# Fitting a nanobody to a mixed nonpolar and charged site on a DsrE family protein

This site on a DsrE family protein from Sulfolobaceae sets phenylalanine, isoleucine and methionine side chains among lysines and aspartates. A binder has to cover the nonpolar groups while leaving the charged ones either exposed to water or paired with polar partners.

Target sequence: MKVVVQISDKDKVQQSIKSVINLLNELKDELEEVEVVFHQSAIFATIDKNILEPLYRDKVNVVACKNSMIAQKITDDMLAEKVKIVNSGVAEIVRKQKEGWIYLRL

Starting nanobody (VHH): QLQLVESGGGLVQAGGSLRLSCTASGSIVIVGWFRQGPGKEREFVAVITWNGKFEYYVDSVKGRFTISRDNAKNTLYLQMNSLKSEDTAVYYCAAGPGRTPSAKAYWGKGTRVTVSS

Folding the sequences together gives this model.
């Protein structure tokens, strides 16, 4: 199964990352791919490699919303390593659901 | 041409304080501070929103560092208290031009902070 995760609140980032790790540990081989989309106020996590480092795993893609980056004046070269960019976090989540991914809002 | 000038670095004993400043020429928007320790990659330290309402810090500096801005002077500050040896790094301010989706940040030349034990 494939899961797309929405993280939108800066105050829930650490808790939400921990929940993704718990999901990976519990589901193991049932889980083929996880995409974690940071947008809105959670976008600040995408510049902080220390908070993102637990997500640096084979099955996990970390994604930043460009619209949220622009709103906060974050540029591409401020991003932590291994962060991918999409124009719109909400559109990426809709697109993944259309592709059959399970949606998880944290 | 657009320049960022950091100042306020120096040698300080552990437990001491320093105040860094970053002044931009032109109309670019200073957003935060990053640092690079000896043999390490550049890491995020603190950012502040343009309106000053939200501040975000890397966990290792929370409660010790305070970011602030003076928009009239186009200046960003970092008050560093209770300094530890692991805070030793070159500190850079970063500014975004804000308009182009792939636009790169403007980076200062850096100011060195050395914390002795």
């Amino acid at each position: 199964m494939k899961v797309v995760v929405q993280i939108s609140d800066k105050d829930k980032v650490q808790q939400s990352i921990k929940s993704v790790i718990n999901l990976l540990n519990e589901l193991k081989d049932e889980l083929e791919e996880v995409e974690v989309v940071f947008h809105q106020s959670a976008i600040f996590a995408t510049i902080d490699k220390n908070i993102l480092e637990p997500l640096y795993r084979d099955k996990v893609n970390v994604v930043a919303c460009k619209n949220s980056m622009i709103a906060q004046k974050i540029t591409d070269d401020m991003l932590a390593e291994k962060v991918k960019i999409v124009n719109s976090g909400v559109a990426e989540i809709v697109r993944k659901q259309k592709e059959g991914w399970i949606y998880l809002r944290l | 041409q657009l320049q960022l000038v950091e100042s306020g670095g120096g040698l300080v004993q552990a437990g001491g304080s320093l105040r860094l400043s970053c002044t931009a020429s032109g109309s670019i928007v200073i957003v935060g501070w990053f640092r690079q320790g000896p043999g390490k990659e550049r890491e995020f330290v603190a950012v502040i929103t343009w309106n000053g309402k939200f501040e975000y810090y890397v966990d290792s500096v929370k409660g010790r560092f305070t970011i602030s801005r003076d928009n009239a002077k186009n200046t960003l500050y970092l008050q560093m208290n209770s300094l530890k040896s692991e805070d030793t790094a070159v500190y850079y301010c970063a500014a975004g031009p804000g308009r182009t989706p792939s636009a790169k940040a403007y980076w200062g030349k850096g100011t060195r902070v050395t914390v002795s034990s």

All structures and outcomes here are computational predictions, untested by experiment. Residues are numbered sequentially along each chain, not by an antibody scheme.

In the starting model, binder V31, F34 and W107 gather around target M78, while binder F44, V47 and Y56 cover target F44, I47 and D48. The backbone of binder A105 hydrogen-bonds to target T75 and D77. Each step mutates the reference, meaning the best design so far, and is compared with it.

## 1. W50V/P97A/P101S

The predicted effect of W50V/P97A/P101S is about neutral for binding. Binder W50 has no stable partner, whereas valine there lies against target Q72 and K73. Binder S101 also sits more fully against target I70 than proline does, but A97 gives up the contact of P97 with target T75. These changes may offset one another, and the starting design remains the reference.

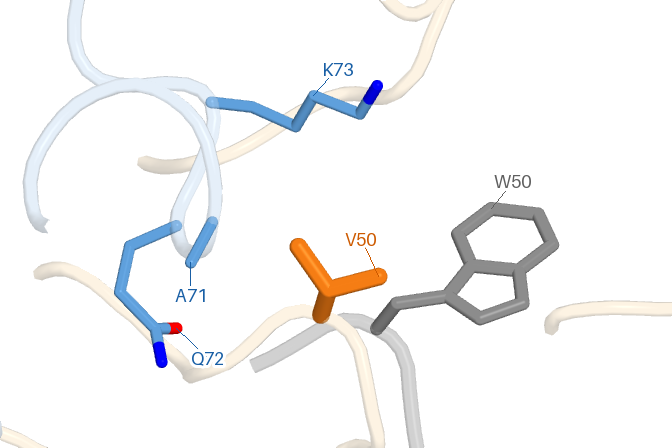
W50V beside target A71, Q72 and K73, with the old side chain gray, the new one orange and target residues blue. These views use one predicted model apiece and draw its polar contacts as dashes; the discussion ignores those that don't recur across predictions.

## 2. V31P/A95L/A105R

Consider V31P/A95L/A105R. Relative to the reference, predicted affinity is greatly lowered, and the variant cannot be placed reliably on the target. All three original binder residues lie by target M78, with V31 also meeting K73 and A105 bonding to T75 and D77. Leucine and arginine could crowd this region, and proline could distort the backbone, but their effects are not separated. The mutations are dropped.

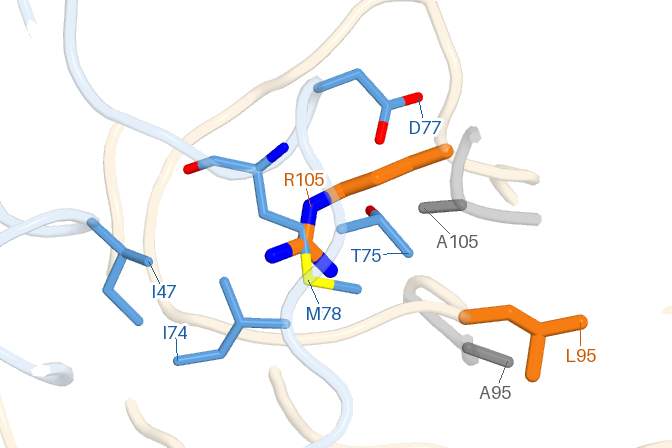
A105R and A95L overlaid on the earlier pose, with target I47, I74, T75, D77 and M78.

## 3. V31E/F54E/G96Q

Once V31E/F54E/G96Q is in place, the nanobody is expected to bind far more loosely. In the reference, binder V31 rests on target K73 and M78, F54 lies against K10, and G96 grazes K73, T75 and M78. The variant has no dependable modelled position. Although glutamate can pair with lysine, burying its charge near methionine may be costly, and glutamine may lack room. The reference stands.

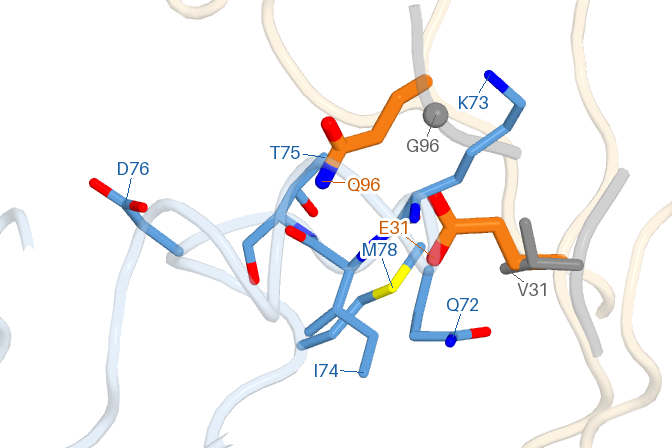
V31E and G96Q overlaid on the earlier pose, with target K73, T75 and M78 among the residues drawn.

## 4. A105Y

For A105Y, the computed effect is strongly unfavorable for binding. Binder A105 fits against target T75 and M78 while its backbone bonds to T75 and D77. With tyrosine, no convincing complex emerges. A backbone this close to the target probably leaves no space for an aromatic ring, and the mutation is discarded.

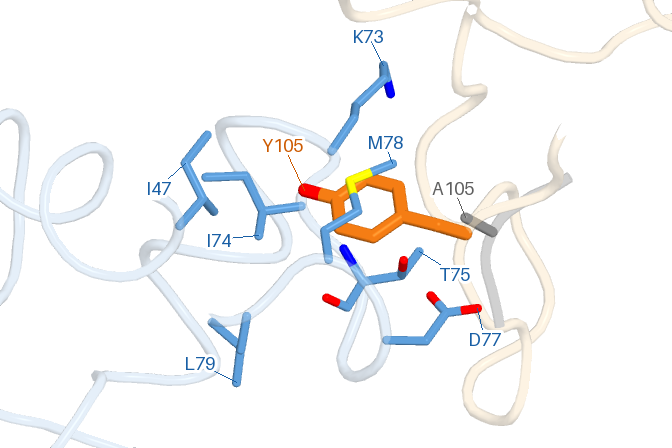
A105Y overlaid on the earlier pose, with target T75, D77, M78 and their neighbors.

## 5. K104V

Consider K104V. Modelled affinity falls far below that of the reference. Binder K104 only brushes target T75 and D77, yet the valine variant has no reliable placement, so direct contacts do not explain the loss. The positive charge may complement the nearby target aspartates, or β-branched valine may disturb the loop backbone. Lysine is retained.

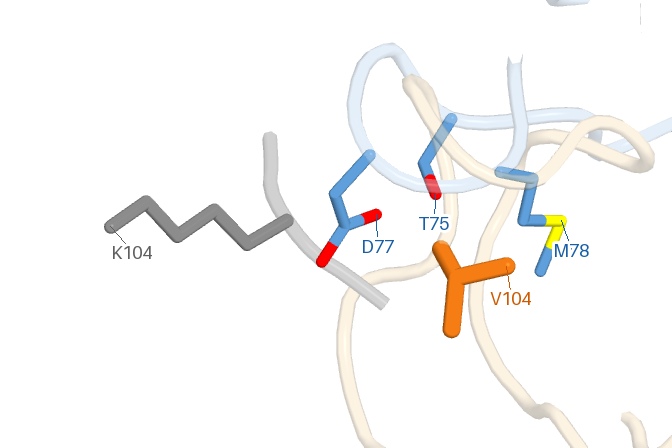
K104V overlaid on the earlier pose, with target T75, D77 and M78.

## 6. I30L

With I30L introduced, the nanobody is predicted to bind more tightly. Neither isoleucine nor leucine at binder position 30 touches the target consistently, so the contacts offer no explanation. Moving the side-chain branch away from the backbone might help the nanobody position the adjacent V31. This variant becomes the reference.

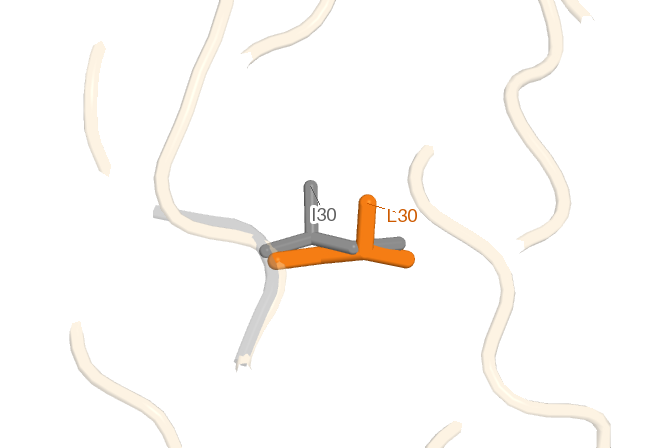
I30L, with no target residue close enough to be drawn.

## 7. K104V

In the L30 background, the predicted effect of K104V is strongly unfavorable for binding. The light contact of binder K104 with target T75 and D77 again gives way to an uncertain binding geometry. Whatever L30 contributes, it does not appear to make this loop tolerate valine. The reference is unchanged.

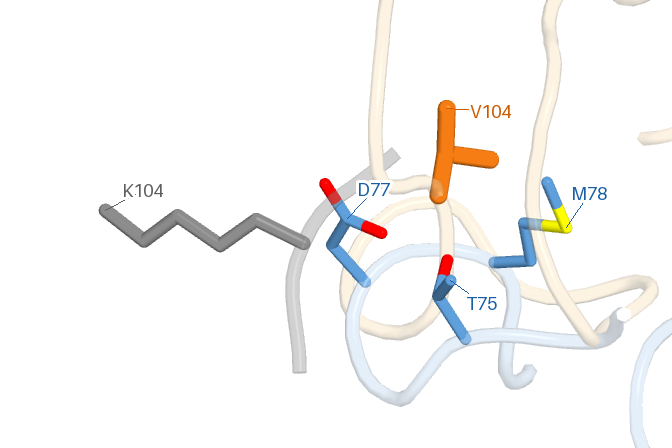
K104V superimposed on the earlier pose, near target T75, D77 and M78.

## 8. G96Q/S102Q/A103N

Consider G96Q/S102Q/A103N. Computed affinity is much lower than for the reference. Binder Q96 settles against target K73 and T75, while Q102, like serine, only skims K66 and T75. Binder N103 adds a hydrogen bond to target K66 and keeps alanine's backbone pairing with D76, but loses that with D77. The added contacts may come at the expense of the loop's fit, although no single mutation can be blamed. None is kept.

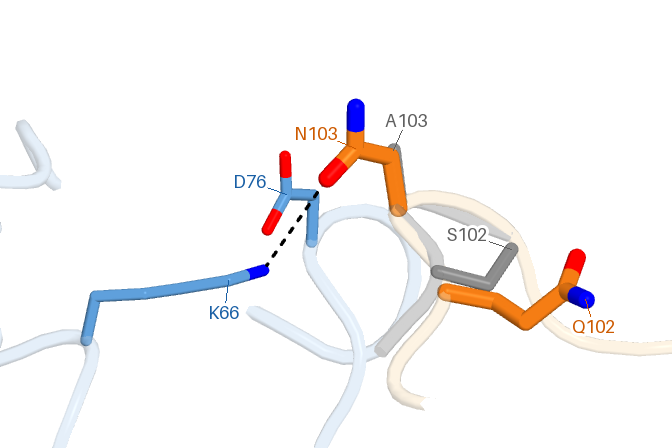
A103N and S102Q with target K66 and D76.

## 9. A103L

Once A103L is made, the nanobody is expected to bind much more loosely. Binder A103 rests on target D76 and pairs backbone to backbone with D76 and D77. Leucine loses this pairing and makes only glancing contact with T75, D76 and D77. Its bulk plausibly hinders close approach to an acidic stretch that offers little to a nonpolar group. Alanine stays.

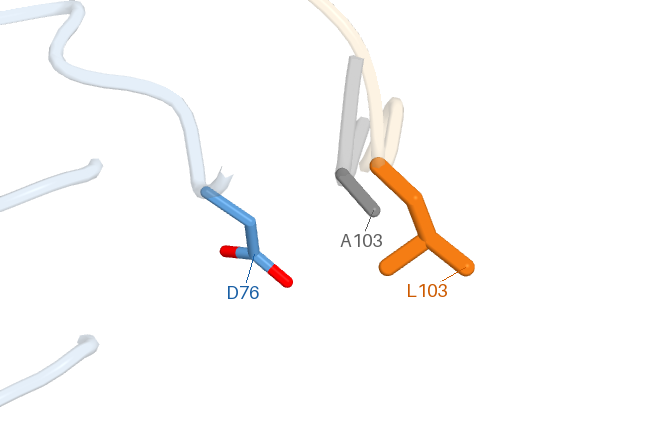
A103L with target D76.

## 10. V29L

The modelled effect of V29L is strongly unfavorable for binding. Valine and leucine at binder position 29 both lie against target K73, so the contacts leave the result unexplained. The longer side chain may alter how its own loop packs, even though the substitution is chemically conservative. The reference keeps valine.

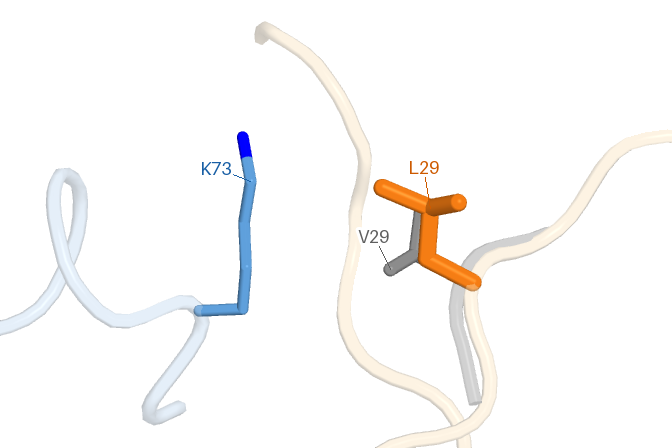
V29L with target K73.

## 11. K53G/G96S/P101G

Consider K53G/G96S/P101G. Relative to the reference, predicted affinity is raised. Binder S96 rests against target K73, which glycine only grazes, while position 53 has no lasting target contact before or after. Binder G101 gives up most of proline's contact with target I70. The backbone bond from binder G98 to target K73 also disappears, as does the packing of binder A105 against target M78.

A small polar serine may suit the space beside K73, and the glycines may let their loops relax, but the credit cannot be divided. All three mutations enter the reference.

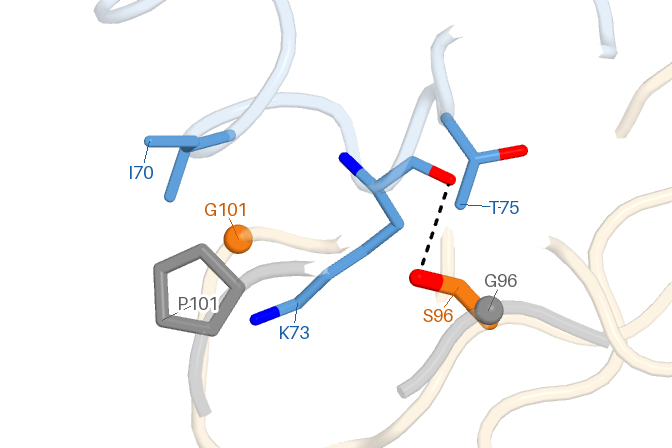
G96S and P101G with target I70, K73 and T75.

## 12. A105G

With A105G in place, the nanobody is predicted to bind more tightly. Binder G105 loses alanine's packing against target T75 but preserves the backbone hydrogen bonds to T75 and D77. Elsewhere, binder V31 gains contact with target K73, and the binder G101 backbone bonds to target K66. Together with the tyrosine result, this suggests that position 105 works through its backbone and that removing the methyl group lets the loop settle. A105G is carried forward.

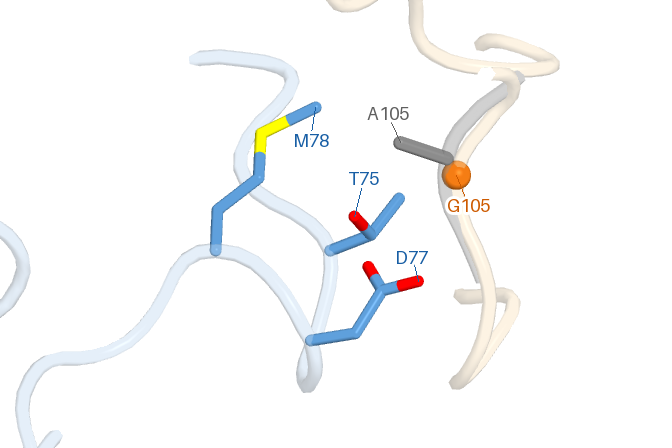
A105G with target T75, D77 and M78.

## 13. T100G

For T100G, the computed effect is strongly unfavorable for binding. Neither residue at binder position 100 has a consistent target partner, but the nanobody shifts on the site. Binder V58 leaves target N50, and binder G101 loses its bond to target K66. Separating the like charges of binder E41 and target E81 evidently does not compensate. Threonine may help hold the loop's shape, and it is retained.

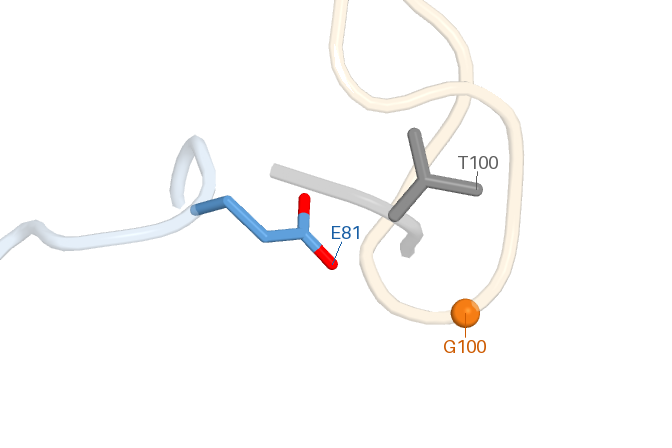
T100G with target E81, the old binder overlaid on the new pose.

## 14. A103L

Consider A103L in the loop that now carries G101 and G105. Predicted affinity is greatly lowered. Binder A103 still pairs with the backbone of target D76 and D77 in the reference, whereas the leucine variant yields no trustworthy arrangement. The nearby glycines apparently do not make room for a larger side chain, and the reference stands.

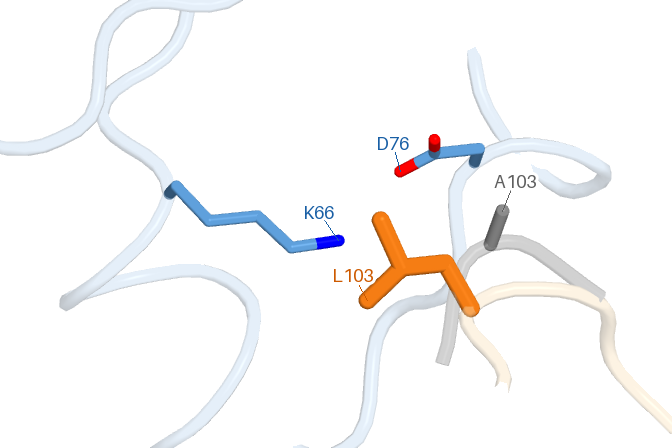
A103L with target K66 and D76.

## 15. V29L/F54G/K104V

Once V29L/F54G/K104V is introduced, modelled binding is far looser, and the position of the nanobody is uncertain. F54G removes a binder ring that lies against target K10 and F44. Binder V29 and K104 make only light contacts in the reference, the former with target K73 and the latter with T75 and D77. V29L and K104V each fare poorly alone, so this step cannot establish the value of F54. The set is discarded.

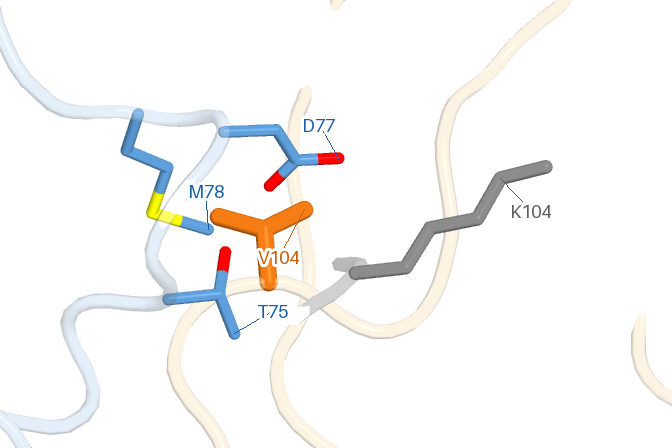
K104V overlaid on the earlier pose, beside target T75, D77 and M78.

## 16. V29L/G52T/A103L

The predicted effect of V29L/G52T/A103L is strongly unfavorable for binding. Binder L29 meets target K73 more fully than valine does, and T52, like glycine, finds no steady partner. Binder L103 keeps its packing and backbone bond with target D76 but loses the bond to D77. Binder V58 and G101 also lose their respective contacts with target N50 and K66. The pattern fits a poorly seated loop, though any of the mutations may contribute. None is carried forward.

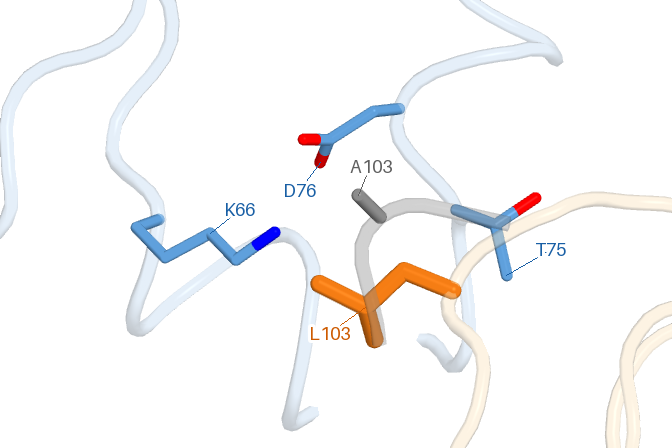
A103L with target K66, T75 and D76.

## 17. K104V

Consider K104V alone, now next to G105. Expected affinity is far below that of the reference. Binder K104 remains at the fringe of target T75 and D77, and valine again leaves the complex poorly defined. The recurrence across backgrounds suggests a need for lysine's charge or backbone preferences, without distinguishing between them. Lysine stays.

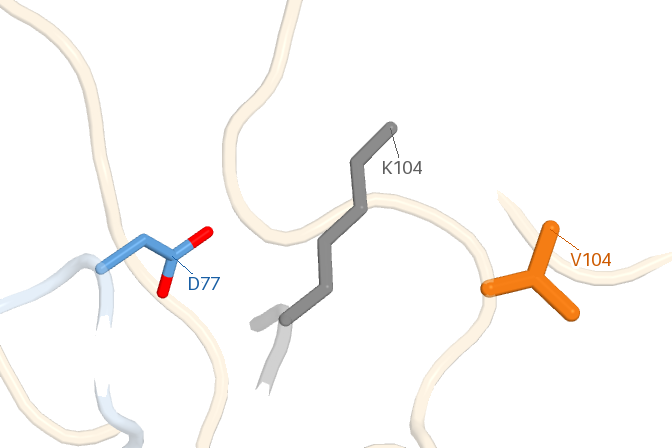
K104V overlaid on the earlier pose, with target D77.

## 18. G105L

With G105L in place, the nanobody is predicted to bind much more loosely. Binder G105 offers its backbone to target T75 and D77, while the leucine variant cannot be positioned with confidence. Glycine outperforms alanine here, and both leucine and tyrosine fare badly, which points to a tight limit on size. The mutation is dropped.

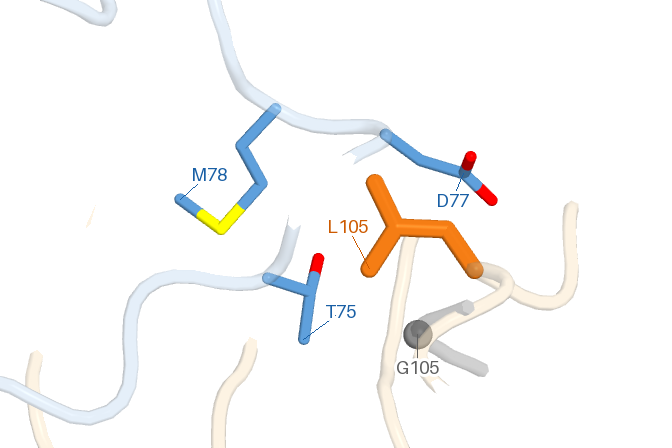
G105L overlaid on the earlier pose, with target T75, D77 and M78.

## The final design and what the target favors

The best design is the reference from step 12, carrying I30L/K53G/G96S/P101G/A105G. It is predicted to bind far better than the starting nanobody, and its interface is modelled with confidence.

Final sequence: QLQLVESGGGLVQAGGSLRLSCTASGSIVLVGWFRQGPGKEREFVAVITWNGGFEYYVDSVKGRFTISRDNAKNTLYLQMNSLKSEDTAVYYCAASPGRTGSAKGYWGKGTRVTVSS

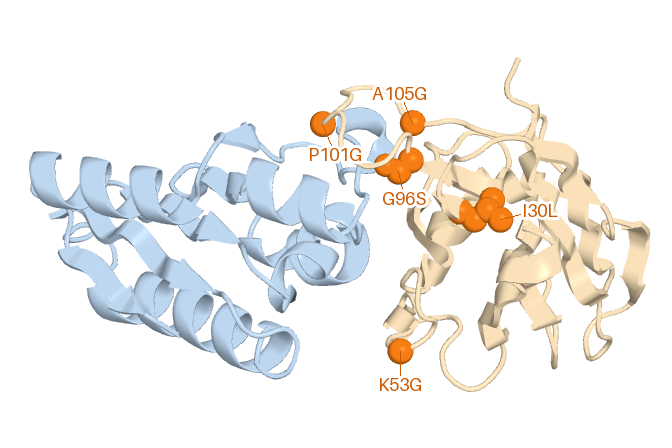
The final complex, with the target pale blue, the binder pale orange and side chains that differ from the start as orange spheres.

The predictions favor a binder loop that brings its backbone close to target T75, D76 and D77. Among the residues tried, this means alanine at binder position 103, lysine at 104 and glycine at 105. Binder S96 bonds to the backbone of target K73, and the G101 backbone bonds to target K66, although their benefit is seen only jointly with K53G. Binder V29, L30 and T100 are preferred despite little or no direct contact, possibly because they shape the loops.

The favored model also keeps nonpolar and aromatic cover. Binder V31, F34 and W107 surround target M78, while binder F44, V47, F54 and Y56 cover target F44 and I47. Binder Y56 and W107 add hydrogen bonds to target D48 and D77, respectively. None of these binder positions is mutated alone, so their roles rest on modelled contacts.

The predictions argue against bulk at binder positions 103 and 105, valine at 104, leucine at 29 and glycine at 100. At this site they favor a close backbone fit over additional side-chain contact.